Antibody Fv variants against a DUF739 family protein

The target is a DUF739 family protein from Eubacteriales: MSNEICFNYDKLKGKIKEKCDTHSNFAKQMGWSTTTMTAKINNSSDFSQSEIFKAVDILGLNTADISTYFFTPKV

The starting Fv, numbered sequentially along each chain: VH: QVQLVQSGAEVKKPGSSVKVSCKASGGTSNEFPLSWVRQAPGQGLEYLGEVFLEFGKANYNKKFKGRVTITADKSTSTAYMELSSLRSEDTAVYYCARMNYLTPLPGKSRDYWGQGTMVTVSS VL: DVVMTQSPLSLPVTLGQPASISCRSSQSLVLRLGNNFLNWFQQRPGQSPRRLIYKGSDRSSGVPDRFSGSGSGTDFTLKISRVEAEDVGVYYCMQALEDPPTFGQGTKLEIK

Folding the sequences together gives this model.
């Protein structure tokens, strides 16, 4: 099967809870269906550069922390 | 200093494939993805896709997803763009670029572009 | 896809005079924090493009201050306060909010 790297989104999920309350509310602001949201968080679909920067704006993240939120490898 | 060096010009027949390389050098840290952009003669710019070199994760313009494959070799810091089922309208200069849409680090707002690779598709 | 429309497509300018290039997007490029996901690029003859402006108005490193970007949402402007001979080339706006990133048609700046 594929050996693709998967990412741990626990910190991202925590920030989504803090800023948007639910994954559904965050997905709405991203312009995503709930299916798309699920695919992103479960590593079935990857974030693009545009999507990362859009999420940074919505969640009020520091761009210096992008690696922490989006590129933490799953153990 | 960051440098992007692309492979040389290619002349291809319709229906064949081309694979263009882009070697990144001079960087010391995880950078944002390398993007692929093309420009047909006398025309504007068109985005093809991107790859995160460190992870080999690619994202595509859906217009090209069926024909474009973008890969990375992190050990050599090289990205590859392969375009299949070539047509005459694929004749273009193909650029790789690193463009941070927002700067991830202070003072890192400069973009970097390869020199371009001319791909000519003719019978 | 987000459509980016530039005007004018051809811009002859006298050396030392100002130049202004307009870019309109088919949807808003600004989000809650006020960031505009809009870039401006310059391509000199025979060269690769380079970015002049990001976030609608922020100059990239090494870009002279005679280049400025303004606007928000759907309407953006690139201004050159005093055109120099080295400014000859094609200028593109690009939106980076929605995938795929898309470019305007380009504005060819020439010295008349």
């Amino acid at each position: 099967m594929s050996n693709e790297i998967c990412f741990n989104y626990d910190k991202l999920k925590g920030k989504i809870k803090e800023k948007c309350d639910t994954h559904s509310n965050f997905a709405k602001q991203m312009g995503w269906s709930t299916t798309t949201m699920t695919a992103k968080i479960n590593n079935s679909s990857d974030f693009s550069q545009s999507e990362i920067f859009k999420a940074v704006d919505i969640l009020g993240l520091n761009t210096a922390d992008i690696s922490t939120y989006f590129f933490t490898p799953k153990v | 200093q960051v440098q992007l060096v692309q492979s040389g010009a290619e002349v291809k027949k319709p229906g064949s494939s081309v694979k263009v390389s882009c070697k990144a050098s001079g960087g010391t840290s995880n950078e944002f993805p390398l993007s692929w952009v093309r420009q047909a003669p006398g025309q504007g710019l068109e985005y093809l896709g991107e790859v995160f070199l460190e992870f080999g994760k690619a994202n595509y313009n859906k217009k090209f997803k069926g024909r474009v494959t973008i890969t990375a070799d992190k050990s050599t810091s090289t990205a590859y763009m392969e375009l299949s089922s070539l047509r005459s309208e694929d004749t273009a200069v193909y650029y790789c670029a690193r463009m941070n849409y927002l700067t991830p680090l202070p003072g890192k707002s400069r973009d970097y572009w390869g020199q371009g690779t001319m791909v000519t598709v003719s019978s | 896809d987000v459509v980016m429309t530039q005007s004018p497509l051809s811009l002859p300018v006298t050396l030392g005079q100002p130049a202004s290039i307009s870019c309109r997007s088919s949807q808003s490029l600004v989000l809650r924090l006020g960031n505009n996901f809009l870039n401006w690029f310059q391509q000199r003859p025979g060269q690769s493009p380079r970015r002049l402006i990001y976030k609608g108005s922020d100059r990239s490193s090494g870009v002279p201050d005679r280049f400025s970007g303004s606007g928000s949402g759907t309407d953006f402007t690139l201004k050159i306060s005093r055109v120099e001979a080295e400014d000859v080339g094609v200028y593109y706006c690009m939106q980076a909010l929605e995938d795929p990133p898309t470019f305007g048609q380009g504005t060819k700046l020439e010295i008349k």

All structures and binding effects here are computed estimates that only experiments could confirm.

1. Problem: Light L31, in CDR-L1, rests against target K54 and D57. How does light L31F affect predicted binding? Solution: It weakens greatly, so the starting design remains the baseline. Phenylalanine keeps both contacts and reaches target I58, but light F37 loses target D57, and light A96 loses its backbone hydrogen bond to target S50. The larger ring probably pushes its neighbours out of place.

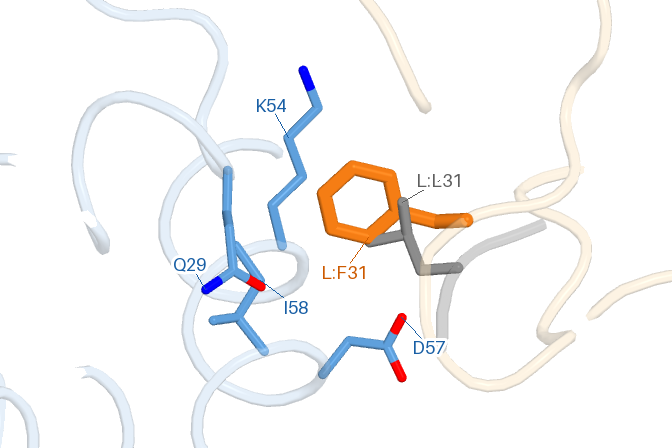
Light L31F near target Q29, K54, D57 and I58, with the old side chain gray, the new one orange and target residues blue. Each close-up shows one of several predicted models, with close polar atoms joined by dashes; the discussion ignores those that don't recur across predictions.

2. Problem: Light L33 lies against target D57 and hydrogen-bonds to it through the backbone, while light N35 only grazes it. Is it true that light L33D with light N35Y weakens predicted binding? Solution: True, and severely. The mutant has no reliable bound structure and is dropped. Repulsion between the new aspartate and target D57 is plausible, but the bulky tyrosine could also be responsible.

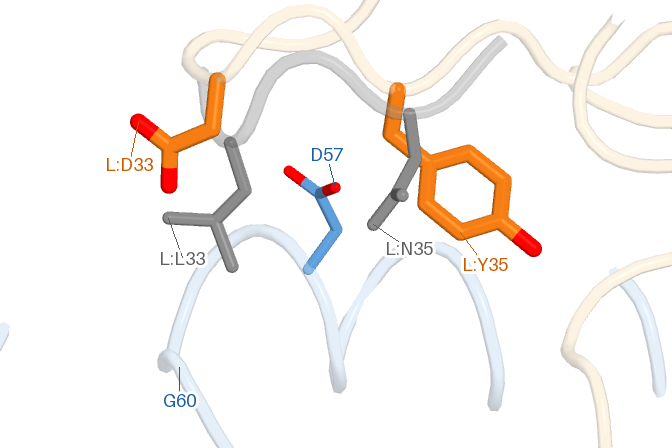
Light L33D and N35Y, laid onto the baseline's pose, near target D57 and G60.

3. Problem: Heavy F55, in CDR-H2, sits against target I5, F7 and F71. Is there any binding penalty from heavy F55K? Solution: Yes, a large one is predicted, and phenylalanine stays. No convincing complex emerges, probably because a charged lysine is costly to bury among three hydrophobic side chains.

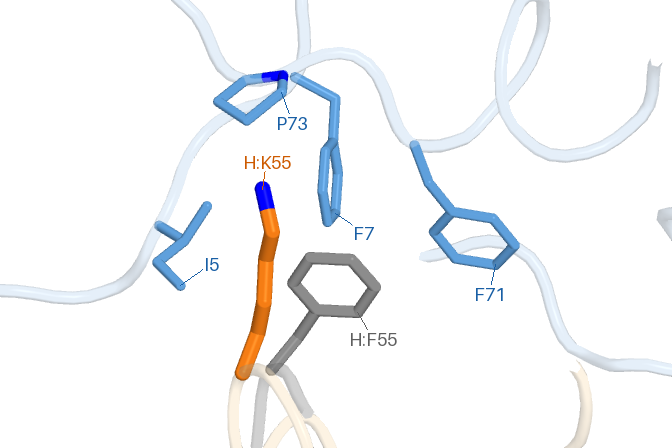
Heavy F55K, laid onto the baseline's pose, near target I5, F7, F71 and P73.

4. Problem: Heavy M99, in CDR-H3, just brushes target Q49. Is heavy M99N a favourable change? Solution: No, predicted binding is weaker, so methionine remains. Asparagine touches target Q49 just as lightly, while light L33 loses its backbone hydrogen bond to target D57. The local contacts don't explain the result, though methionine may help support the loops.

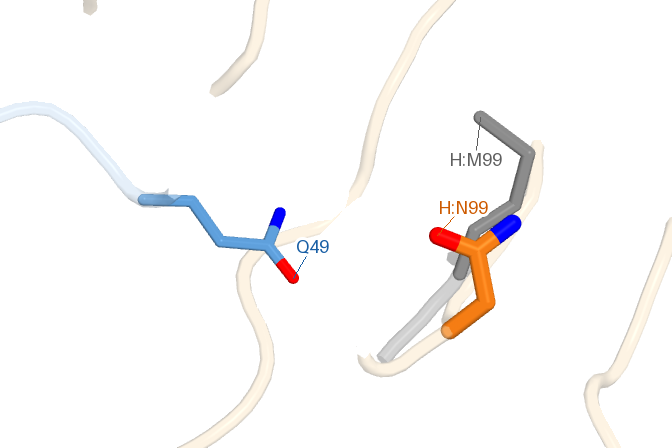
Heavy M99N beside target Q49.

5. Problem: Light A96, in CDR-L3, makes a backbone hydrogen bond to target S50. What does light A96G do to binding? Solution: Predicted binding is about the same, and the baseline keeps alanine. Glycine makes the same bond, which needs no side chain, so losing the methyl group seems to cost little.

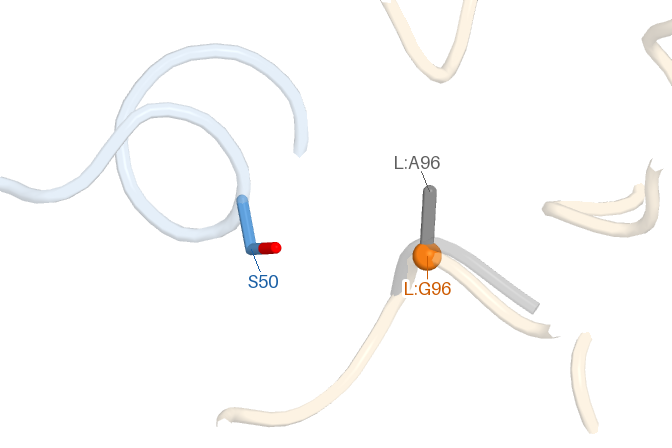
Light A96G beside target S50.

6. Problem: Heavy F55L puts leucine in place of the ring that meets target I5, F7 and F71. Does this mutant bind less tightly than the baseline? Solution: Yes, far less tightly in the prediction, and it is set aside. Leucine reaches the same residues, so being hydrophobic is apparently not enough. Its branched shape may fit the target's aromatic rings less well than a broad, flat face does.

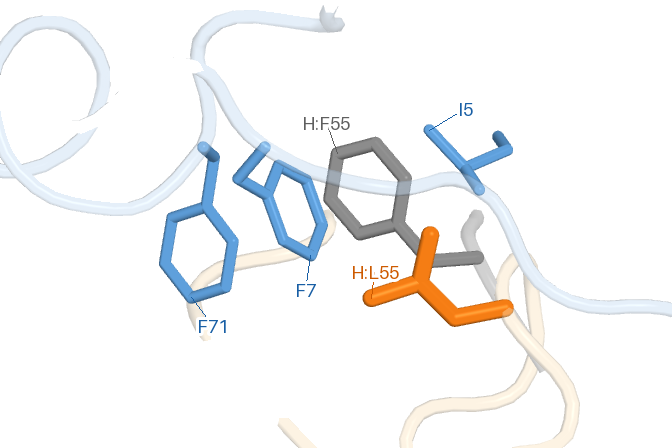
Heavy F55L with target I5, F7 and F71.

7. Problem: Heavy T103, in CDR-H3, makes only glancing contact with target T63. Does heavy T103S carry a penalty? Solution: None is predicted, and no bonus either, so threonine stays. Serine has no lasting contact with the target, which suggests that the original touch contributes little.

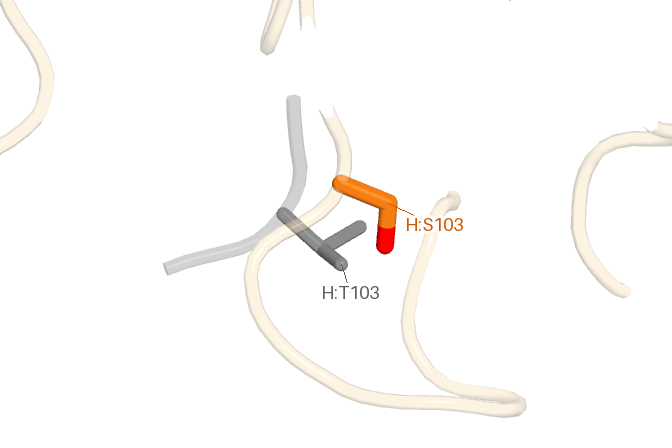
Heavy T103S, with no target residue close enough to be drawn.

8. Problem: Heavy E50 hydrogen-bonds to the backbone of target Q49. Light R32 bonds to the backbone of target I58 and, through its own backbone, to target D57. Would heavy E50T with light R32V be favourable? Solution: No, the pair is predicted to be very unfavourable, and neither is kept. The mutant finds no dependable binding position. Shorter, branched side chains probably cannot reach the target's backbone, though the two effects cannot be separated.

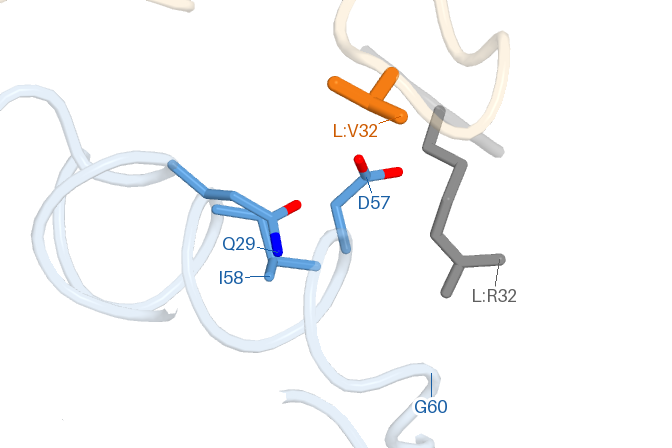
Light R32V near target Q29, D57, I58 and G60.

9. Problem: Heavy F32, in CDR-H1, leans on target F53. How does binding respond to heavy F32I? Solution: Predicted binding improves, and this mutant becomes the baseline. Isoleucine makes no persistent target contact, but neighbouring heavy E31 gains a hydrogen bond to the backbone of target S67. Removing the ring may let the loop settle into a better position.

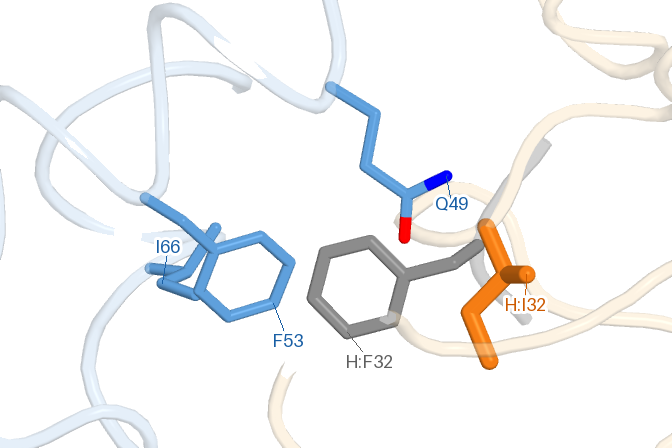
Heavy F32I near target Q49, F53 and I66.

10. Problem: Heavy F55 still covers target I5, F7 and F71. Is it true that heavy F55T loosens binding? Solution: True, by a wide predicted margin, so the baseline stands. No trustworthy bound structure results. Threonine is likely too small and too polar to cover this hydrophobic patch.

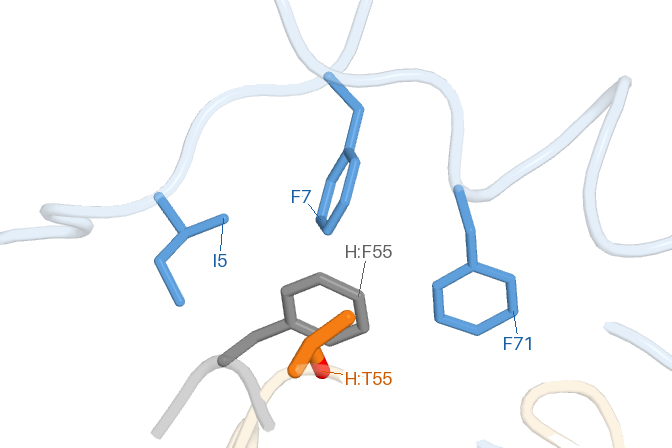
Heavy F55T with target I5, F7 and F71.

11. Problem: Heavy L105, in CDR-H3, has no stable target contact, while light L33 meets target D57 through packing and a backbone hydrogen bond. Any penalty from heavy L105E with light L33S? Solution: None; the prediction is a bonus, and both join the baseline. Serine hydrogen-bonds to target D57, and the new glutamate makes no stable contact. Heavy E31 gains a hydrogen bond to target S67, while light R32 loses its bonds to target D57 and I58. A small hydroxyl group plausibly suits the target's aspartate, but neither substitution can be credited alone.

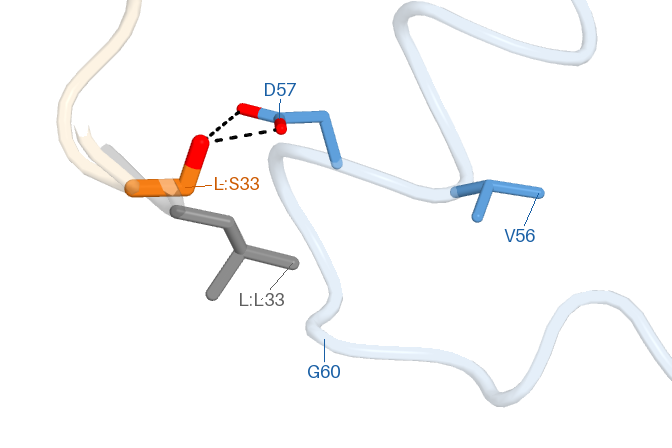
Light L33S near target V56, D57 and G60.

12. Problem: Heavy F55M offers target I5, F7 and F71 a methionine in place of the ring they touch. Is that favourable? Solution: No, predicted binding falls, though less steeply than with lysine, leucine or threonine, and phenylalanine stays. Methionine keeps the same partners. Its flexible, nonpolar chain may adapt to the patch without matching an aromatic ring's fit.

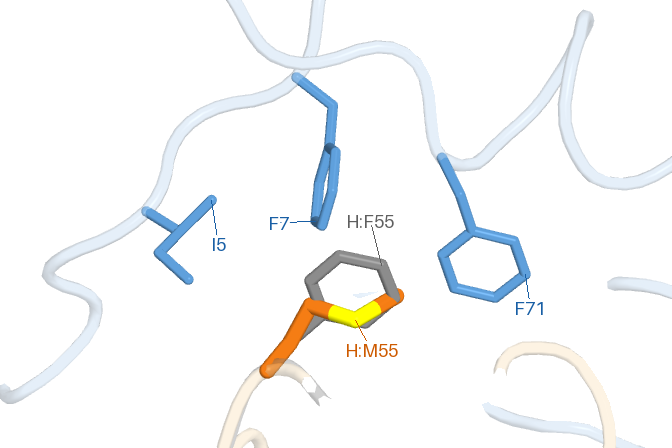
Heavy F55M with target I5, F7 and F71.

13. Problem: Heavy Y101, in CDR-H3, lies across target Q49, S50 and F53. What is the effect of heavy Y101H? Solution: Predicted binding is roughly unchanged, and tyrosine is retained. Histidine rests on target Q49 and hydrogen-bonds to it and to target S50, but gives up target F53. Heavy P104 also loses target T63, and light A96 loses its bond to target S50. The gains and losses appear to cancel.

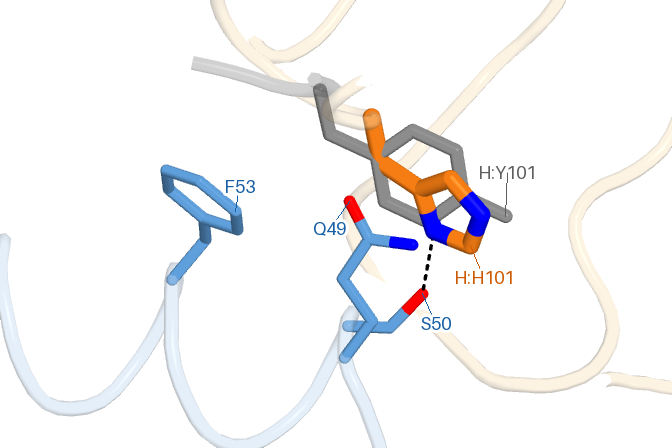
Heavy Y101H with target Q49, S50 and F53.

14. Problem: Light A96 holds target S50 through a backbone hydrogen bond. Does the light A96V mutant bind less tightly than the baseline? Solution: No, it is predicted to bind more tightly and becomes the new baseline. Valine keeps the bond, while light D99 loses its own to target S50. These contacts don't explain the gain; the extra bulk may steady the surrounding loops in a way that glycine and alanine cannot.

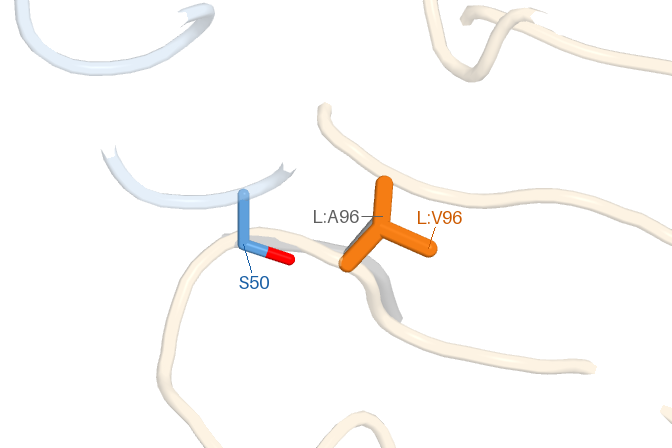
Light A96V beside target S50.

15. Problem: Heavy P33, in CDR-H1, nestles against target Q49. Is there a cost to heavy P33L? Solution: Yes, a large predicted cost, so proline stays. Leucine still touches target Q49, and light N35 and D99 gain hydrogen bonds to target D57 and S50, respectively. However, heavy E31 loses target I66 and its bond to the target S67 backbone, and heavy E50 loses target S48. Proline's compact, rigid ring probably keeps these neighbours in position.

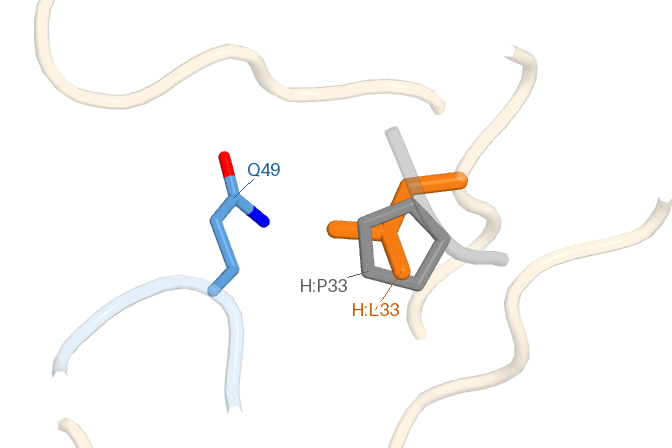
Heavy P33L beside target Q49.

16. Problem: Light L31 sits against target K54 and D57. Could light L31Q be a favourable change? Solution: No, it is predicted to be strongly unfavourable and is dropped. The mutant has no well-defined complex. Since both polar glutamine and bulky phenylalanine fare badly, this position seems to need a medium-sized hydrophobic side chain.

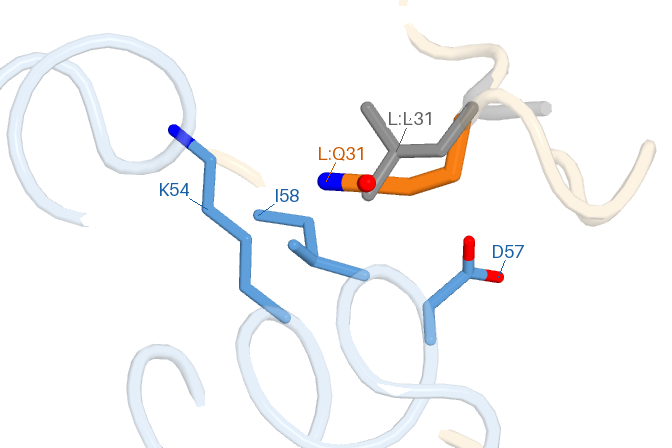
Light L31Q, laid onto the baseline's pose, near target K54, D57 and I58.

17. Problem: Light D99, in CDR-L3, hydrogen-bonds to target S48 and lies near target E51, which is also negative. How does light D99N change binding? Solution: Hardly at all in the prediction, so aspartate remains. Asparagine keeps the bond to target S48 and both touches and hydrogen-bonds to target E51. The contacts look better and don't explain the flat result; perhaps water already screens the repulsion.

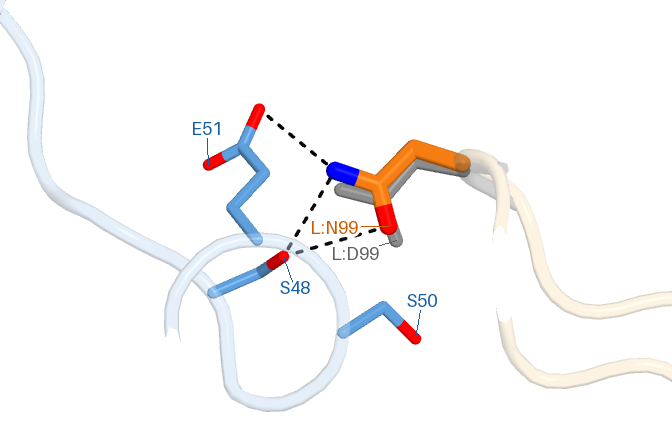
Light D99N with target S48, S50 and E51.

The best design carries heavy F32I, heavy L105E, light L33S and light A96V, and is predicted to bind far better than the start, with a confidently modelled interface.

Its sequence is: VH: QVQLVQSGAEVKKPGSSVKVSCKASGGTSNEIPLSWVRQAPGQGLEYLGEVFLEFGKANYNKKFKGRVTITADKSTSTAYMELSSLRSEDTAVYYCARMNYLTPEPGKSRDYWGQGTMVTVSS VL: DVVMTQSPLSLPVTLGQPASISCRSSQSLVLRSGNNFLNWFQQRPGQSPRRLIYKGSDRSSGVPDRFSGSGSGTDFTLKISRVEAEDVGVYYCMQVLEDPPTFGQGTKLEIK

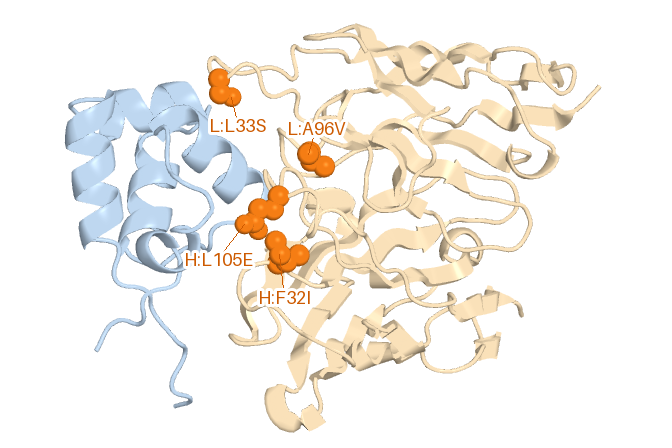
The whole final complex, with the target pale blue, the binder pale orange and side chains that differ from the start as orange spheres.

Against this target, the predictions favour a phenylalanine at heavy 55 over target I5, F7 and F71, a compact proline at heavy 33 beside target Q49, and a leucine at light 31 against target K54 and D57. They also prefer isoleucine to phenylalanine at heavy 32, and valine to smaller residues at light 96. Serine at light 33, facing target D57, is favoured in combination with glutamate at heavy 105.

The modelled interface also includes salt bridges from heavy K57 to target E4 and D46 and from light E98 to target K54, with heavy L102 and light F37 covering target F53, although no mutant tests these positions. Heavy 101 tolerates histidine, heavy 103 serine and light 99 asparagine.

The predictions argue against charged, polar or even nonaromatic hydrophobic residues at heavy 55, a larger or polar residue at light 31, leucine at heavy 33 and asparagine at heavy 99. They also disfavour pairing light L33D with light N35Y, or heavy E50T with light R32V. At the sensitive positions, side-chain shape appears to matter even when a substitution keeps all of its own contacts.